Engineer: The target is a bifunctional nuclease family protein from a Deltaproteobacteria bacterium: MMKRLELVRVRLCQRCGRGRAELRCEDGRALTVPLDPARARELSDARPVDDVRPFADLALAELGAAGLVASEVVLDVAHGHLRALVSLVRGGEPEVVACTAQEGVGLAVRGALRLYATDEALAHAAPRPDEHEGPSGPGGSETLH

The starting minibinder is: PVTVDLDLDENGEVTIESNDPEIEKLARERFREFRKIGNSGEAVFLLTIFLVFHLGIPVSPVFHQ

Predicted structure:
């Protein structure tokens, strides 16, 4: 069963450079996806100061030029790792393509695509019960919010 | 049938293998081009799009991150 997700916020720790996307399921469960610093900056809606085009925008443009329409993204677990499945449509032919969870979240946010997670993904990436309010540093909690 | 296996390991290294030597060579060349504009995961995504939709080769990359 798949549940709808919304992006709550993107965090980037200035000290350690770790980023994450904080997502919330429609039933109230939380899910986090680690992000590289550059992708966290892109998803915070800030324009890159180095004039680098956000990768998700370039990828969506290339899909469109090929006549492909991305419709939704599903986060699931494969081989013990979180990943994303992107649904693409060309002329009514649905196809599913796998990518990393970070790329999937980026595509969904920048392309305004519906974002879902399986129950397995929600269990895999759930915050731990002893988490705190702020971003964690490298030596801090293993849980991100 | 032509096959292509894509594997992205936890260090960002990508393995590209095919039972067709010309397809393997082409896939590696296109991956190199995509790596100029994105990281390893992003290049694997673009390569998957190319293989599936331009060449008609179904590919399901494996990610170990």
């Amino acid at each position: 069963m798949m549940k709808r997700l919304e992006l709550v916020r993107v965090r980037l720790c200035q000290r350690c450079g770790r980023g994450r996307a904080e997502l919330r399921c429609e039933d109230g469960r939380a899910l986090t996806v680690p992000l590289d610093p550059a992708r966290a900056r892109e998803l915070s809606d800030a324009r890159p100061v180095d004039d680098v085009r956000p990768f998700a925008d370039l990828a969506l443009a290339e899909l469109g030029a090929a006549g492909l329409v991305a419709s939704e993204v599903v986060l699931d677990v494969a081989h013990g790792h979180l990943r994303a499945l992107v649904s693409l449509v060309r002329g009514g032919e649905p196809e599913v393509v796998a990518c990393t969870a970070q790329e999937g979240v980026g595509l969904a946010v920048r392309g305004a695509l519906r974002l879902y997670a399986t129950d397995e993904a929600l269990a895999h990436a759930a915050p731990r019960p002893d988490e705190h309010e702020g971003p964690s540093g490298p030596g801090g909690s293993e849980t991100l919010h | 049938p032509v096959t292509v296996d894509l594997d992205l390991d936890e260090n960002g290294e990508v393995t590209i293998e095919s039972n067709d030597p010309e397809i393997e060579k082409l896939a590696r060349e296109r991956f190199r081009e995509f790596r100029k504009i994105g990281n390893s995961g992003e290049a694997v995504f673009l390569l998957t799009i190319f293989l599936v939709f331009h060449l008609g080769i179904p590919v399901s990359p494996v990610f170990h991150q």

Analyst: All structures and binding changes here are computed predictions, not laboratory measurements.

Engineer: What does Phe63→Leu do to the starting binder?

Analyst: The modelled interaction gets much weaker. From a binder loop, Phe63 rests against the target's Ala98, Cys99 and Thr100, while the leucine variant has no reliable placement. Leucine is also hydrophobic, so the ring's size and flat face probably matter.

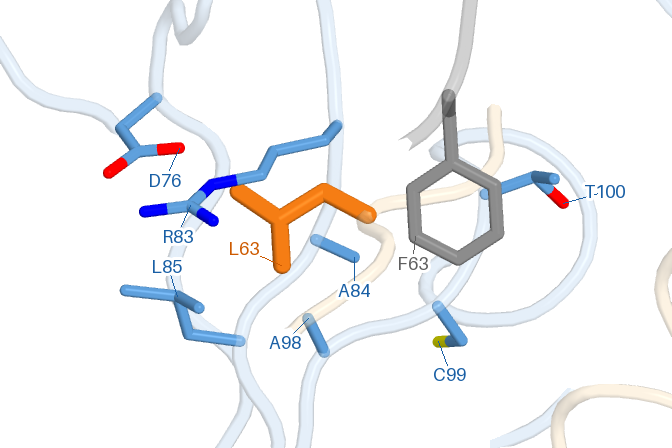
Phe63→Leu overlaid on the earlier pose near target Ala98, Cys99 and Thr100, with the old side chain gray, the new one orange and target residues blue. In every panel, a dashed line is a polar contact in that particular model; the discussion ignores those that don't recur across predictions.

Engineer: And Pro58→Lys, in a binder loop?

Analyst: That also greatly weakens the modelled interaction, leaving the binding position uncertain. Pro58 has no lasting contact with the target, so contacts don't explain it. Proline restricts the backbone and may hold the loop leading to binder Phe63 in shape.

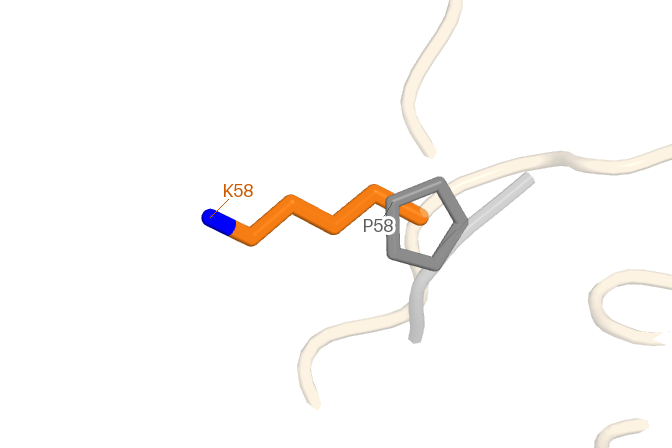
Pro58→Lys overlaid on the earlier pose, with no target residue close enough to draw.

Engineer: How about Leu8→Asn, Phe45→Tyr and Thr48→Leu together?

Analyst: The modelled interaction is far weaker. Leu8, in the binder's first strand, only grazes target Thr100. In its second helix, Thr48 meets target Val97, and Phe45 sits among target Ala59, Val97, Cys99 and Leu107. The variant finds no dependable fit. A hydroxyl may be unwelcome in that greasy pocket, but any of the mutations could be responsible.

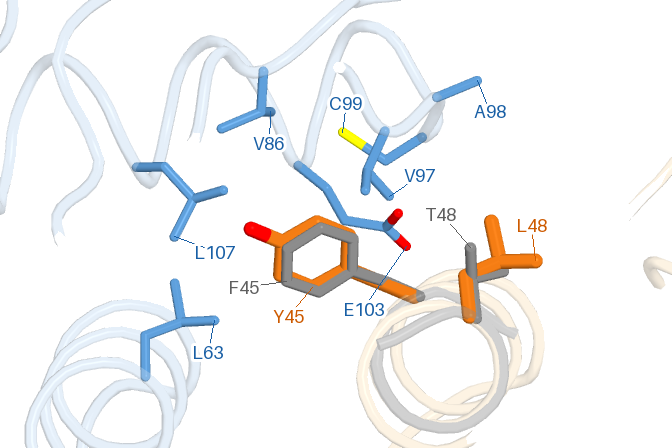
Phe45→Tyr and Thr48→Leu overlaid on the earlier pose near target Val97, Cys99 and Leu107.

Engineer: What about Phe53→Leu, further along that helix?

Analyst: It makes the modelled interaction much weaker. Phe53 lies against the target's Leu68, Leu88, Arg90, Glu95 and Val97, with a backbone hydrogen bond to Arg90. With leucine, the docking is uncertain, perhaps because a smaller side chain cannot cover so broad a patch.

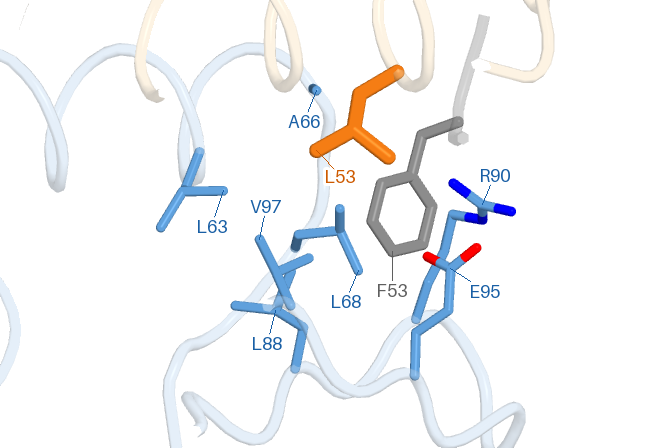
Phe53→Leu beside target Leu68, Leu88, Arg90, Glu95 and Val97.

Engineer: Suppose we combine Asn39→Glu, Phe45→His and Phe53→Tyr.

Analyst: The modelled interaction weakens sharply, with no trustworthy arrangement. Binder Asn39, in a loop, brushes the target's Asp36, Arg39, Gln102 and Glu103, so glutamate would add negative charge near acidic groups. The other mutations make well-packed binder rings more polar. Their separate effects are unknown.

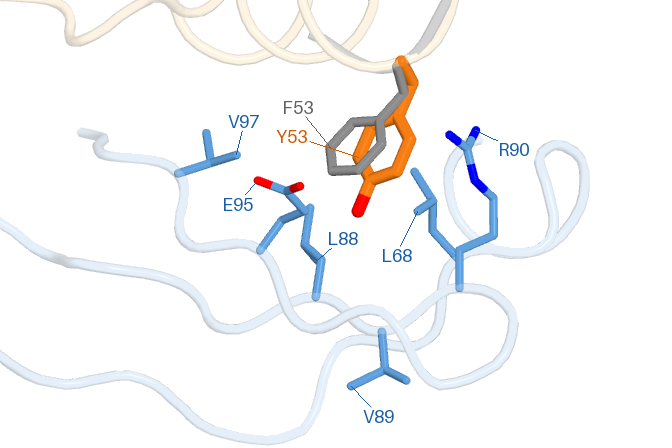
Phe53→Tyr overlaid on the earlier pose near target Leu68, Leu88 and Arg90.

Engineer: What happens with His64→Arg, in the binder's tail?

Analyst: The modelled interaction gets stronger, and this variant becomes the running best. The contacts offer no clear reason: histidine skims target His81, and arginine has no steady partner here. Binder Glu42 even loses its hydrogen bond to the backbone of target Glu103.

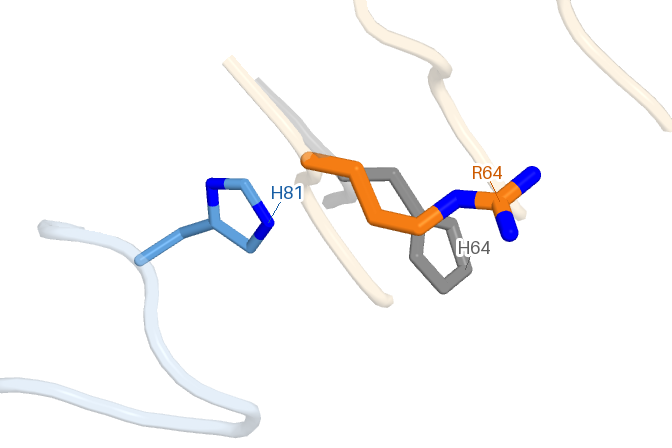
His64→Arg near target His81.

Engineer: On that background, what do Ile23→Met, Glu42→Tyr and Leu46→Met do?

Analyst: They strengthen the modelled interaction, and all carry forward. Binder Glu42, in the second helix, forms a salt bridge with target Arg39 but sits near the like charge of target Glu103. Tyrosine gives up both and lies against target Phe55 and Ala59. Binder position 46 shifts from target Phe55 to Ala59 and Glu62, while position 23, in the first helix, has no steady target contact either way. Elsewhere, binder Phe45 gains target Val86, and binder Ile37 leaves target Leu58. Better packing with less repulsion is plausible, though this variant cannot assign credit.

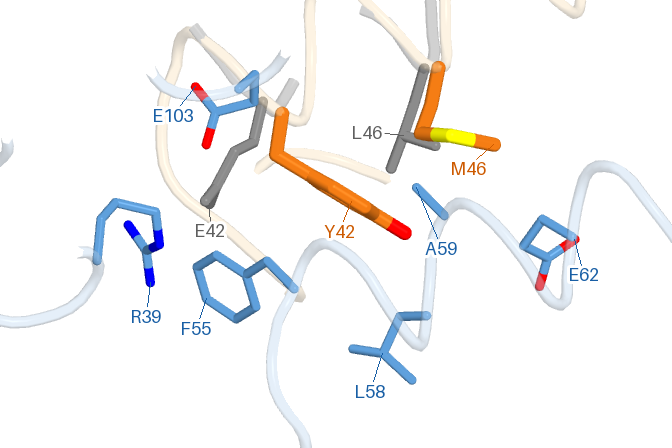
Glu42→Tyr and Leu46→Met beside target Arg39, Phe55, Ala59, Glu62 and Glu103.

Engineer: And Gly38→Ser, in the loop before the second helix?

Analyst: A much stronger modelled interaction makes this the running best. Glycine hardly reaches target Phe55, whereas serine settles against it. Binder Tyr42 also gains contact with target Ala56 and Glu103, including a hydrogen bond to the latter's backbone. Replacing flexible glycine may steady the loop and help seat the tyrosine.

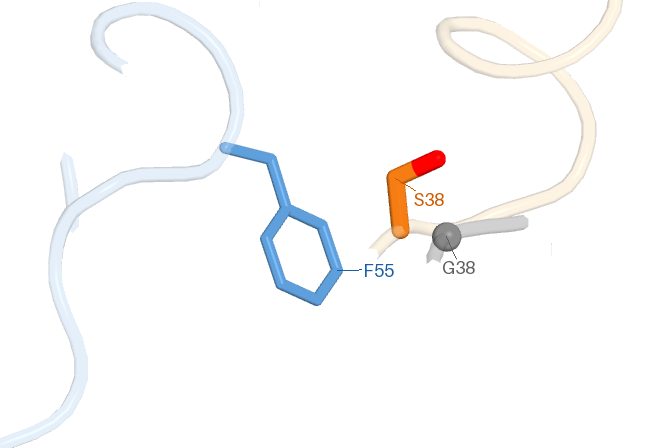
Gly38→Ser beside target Phe55.

Engineer: How do Leu8→Ile, Gly41→Met and Val52→Gly fare together?

Analyst: The modelled interaction becomes far weaker, without a reliable docking. Binder Leu8 grazes target Thr100, binder Gly41 grazes target Thr100 and Glu103, and binder Val52 has no steady partner. Methionine might crowd a tight approach, or the new glycine might loosen the second helix, but neither is tested alone.

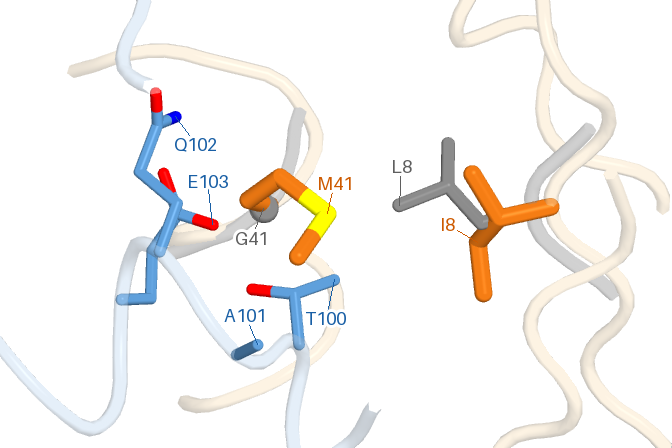
Gly41→Met and Leu8→Ile overlaid on the earlier pose near target Thr100, Gln102 and Glu103.

Engineer: What does Tyr42→His do?

Analyst: It weakens the modelled interaction greatly. In the running best, Tyr42 spans the target's Arg39, Phe55, Ala56, Ala59, Glu103 and Leu107 and hydrogen-bonds to the Glu103 backbone. The histidine variant cannot be placed with confidence. Its smaller, more polar ring probably cannot fill that space between target helices.

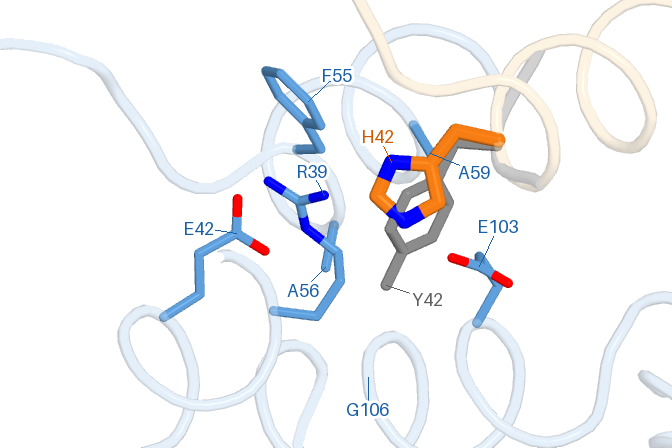
Tyr42→His overlaid on the earlier pose near target Arg39, Phe55, Ala59 and Glu103.

Engineer: And Phe45→Lys?

Analyst: Here the modelled interaction is much weaker. Binder Phe45 is now surrounded by the target's Ala59, Leu63, Val86, Val97, Cys99 and Leu107, and with lysine no convincing complex emerges. Burying a charge there is likely costly. The earlier tyrosine and histidine variants also fit a preference for a nonpolar ring, although they carry other mutations.

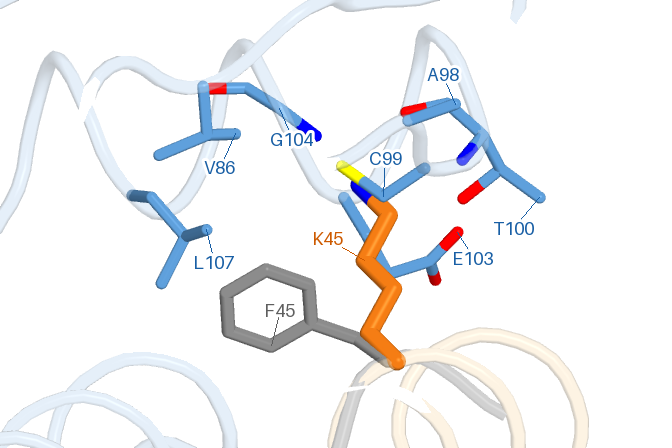
Phe45→Lys overlaid on the earlier pose near target Val86, Cys99 and Leu107.

Engineer: What about Leu8→Ile, Met46→Phe and Ile49→Val?

Analyst: Together they leave the modelled interaction far weaker and the placement uncertain. Binder Met46 rests on target Ala59 and Glu62, and binder Ile49 on target Leu63, Leu68 and Val97. A rigid ring might fit poorly, and valine might leave a gap. The mutation at binder position 8, marginal to the interface, cannot be excluded either.

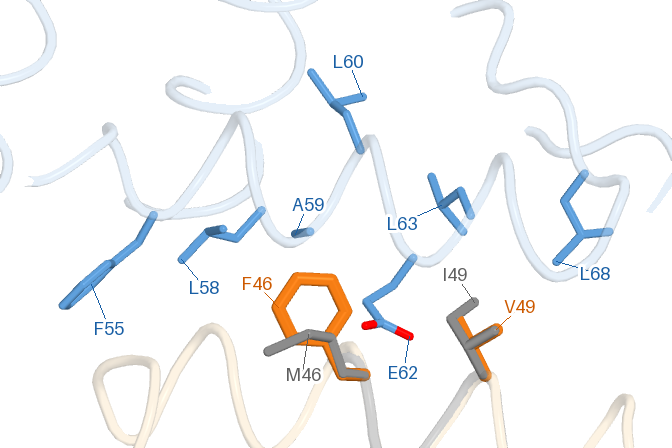
Ile49→Val and Met46→Phe overlaid on the earlier pose near target Ala59, Glu62, Leu63 and Leu68.

Engineer: What does Phe63→Leu do in the current running best?

Analyst: Again, the modelled interaction gets much weaker. The ring still covers target Ala98, Cys99 and Thr100, and leucine again gives no dependable fit. The gains elsewhere apparently cannot replace this contact.

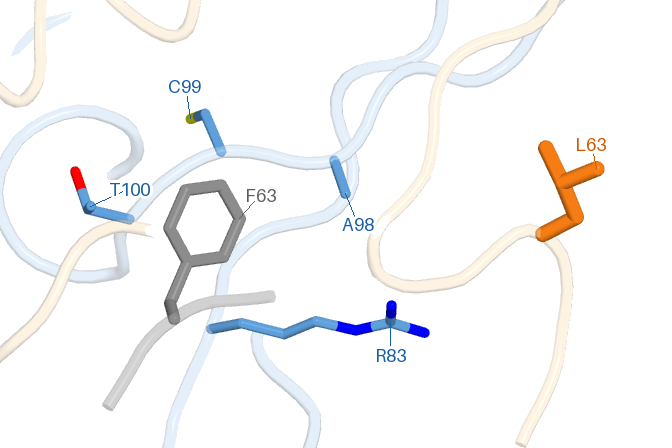
Phe63→Leu overlaid on the earlier pose near target Arg83, Ala98, Cys99 and Thr100.

Engineer: And Tyr42→Glu, restoring the starting residue?

Analyst: The result is a far weaker modelled interaction. Glutamate recovers the salt bridge with target Arg39 and still touches target Phe55 and Glu103, but loses Ala56, Ala59, Leu107 and the backbone hydrogen bond. Binder Asn39 also loses its contact with target Phe55 and its hydrogen bond to target Glu103, and binder Phe45 leaves target Val86. Filling this site seems worth more than pairing charges.

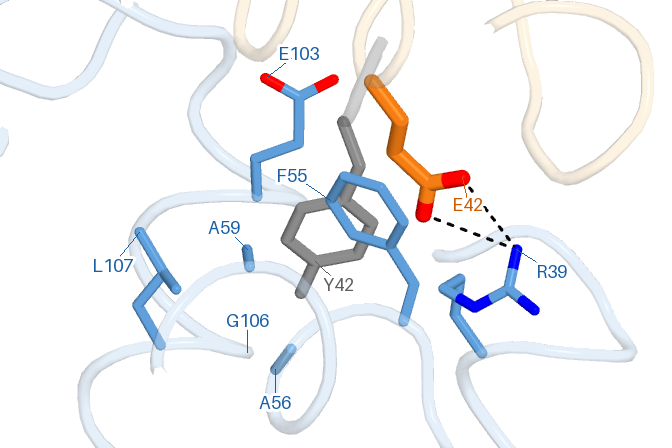
Tyr42→Glu beside target Arg39, Phe55, Ala59, Glu103 and Leu107.

Engineer: How does Met46→Thr fare on its own?

Analyst: The modelled interaction weakens a great deal. Methionine reaches target Ala59 and Glu62, whereas the threonine variant has no settled position. Threonine is shorter and more polar than methionine or the starting leucine, and less suited to a helix, so both reach and helix stability may suffer.

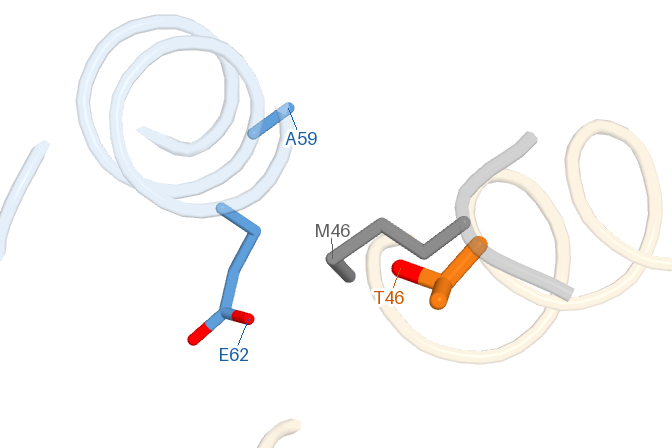
Met46→Thr beside target Ala59 and Glu62.

Engineer: Now take Tyr42→Ala, Val52→Asn and Gln65→Ser.

Analyst: These make the modelled interaction much weaker. Alanine keeps only target Phe55 and Glu103 from the tyrosine's contacts. Binder Asn52 has no steady partner, and the binder's terminal Ser65 merely skims target His81. Binder Ser38 and Asn39 leave target Phe55 and hydrogen-bond to target Arg39 and Asp36 respectively, with Asn39 giving up its bond to target Glu103. Given the single mutations at position 42, losing tyrosine is a likely contributor, though it is not isolated here.

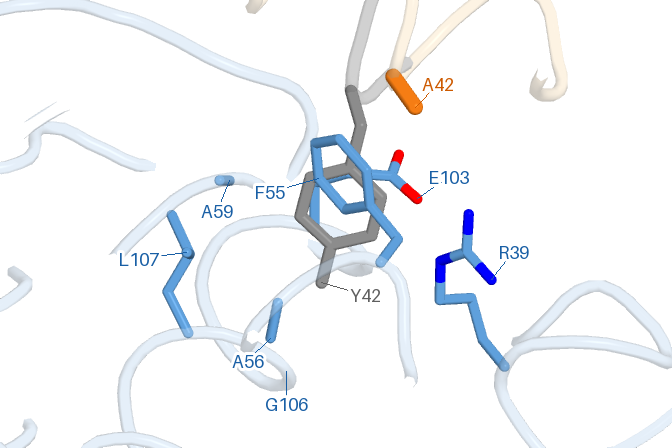
Tyr42→Ala beside target Phe55, Ala59, Glu103 and Leu107.

Engineer: What about Ser38→Phe, Val52→Lys and Val62→Asn?

Analyst: The modelled interaction grows stronger, so this variant takes over as the running best. Where serine meets only target Phe55, phenylalanine also covers target Leu58 and Ala59. Binder position 52, previously without a steady partner, now lies along target Glu95 and Val97 and forms a salt bridge with Glu95. Binder Asn62 keeps only a faint version of valine's contact with target His79. The added packing and charge pair may both help, but their shares are unknown.

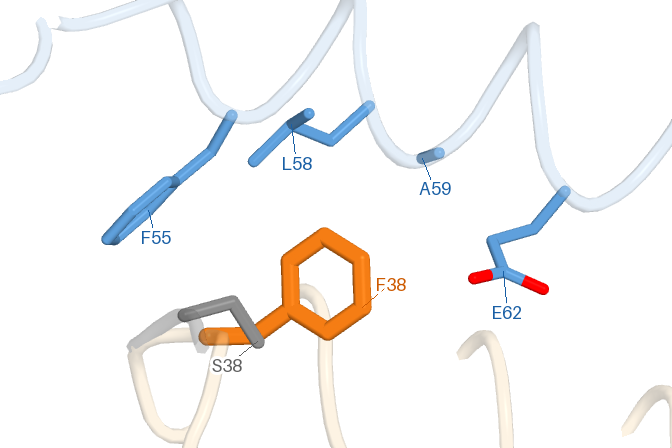
Ser38→Phe beside target Phe55, Leu58, Ala59 and Glu62.

Engineer: Which design is best overall?

Analyst: That last variant, with a confidently predicted interface and a modelled interaction far stronger than the start's. It carries Ile23→Met, Gly38→Phe, Glu42→Tyr, Leu46→Met, Val52→Lys, Val62→Asn and His64→Arg, and its Arg64 now rests against target His81.

Its sequence is: PVTVDLDLDENGEVTIESNDPEMEKLARERFREFRKIFNSGYAVFMLTIFLKFHLGIPVSPNFRQ

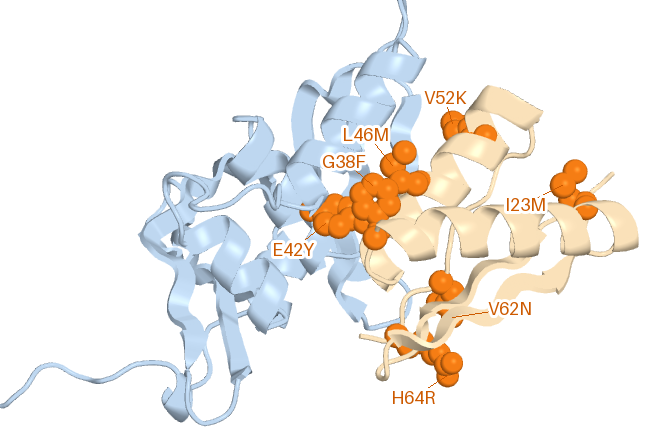
The whole final complex, with the target pale blue, the binder pale orange and side chains that differ from the start as orange spheres.

Engineer: So what does this target want from a binder?

Analyst: The predictions favor large hydrophobic side chains along the binder's second helix and nearby loops. Phe45 fills the nonpolar pocket around target Val86, Cys99 and Leu107, Phe53 covers target Leu68 and Leu88, and Phe63 lies over target Ala98 to Thr100. Tyr42 supplies both bulk and a hydrogen bond to the target's Glu103 backbone. Binder Met46 and Ile49 extend the packing onto target Ala59 and Leu63.

At the edges, the predictions favor a side chain at binder position 38 that reaches target Phe55 and, less certainly, a lysine at 52 facing target Glu95. They also favor keeping binder Pro58 and Arg64, for reasons the contacts leave unclear. They disfavor shrinking the rings at binder positions 42, 53 and 63, burying a charge at 45, placing a short polar residue at 46, and trading Tyr42's packing for a salt bridge.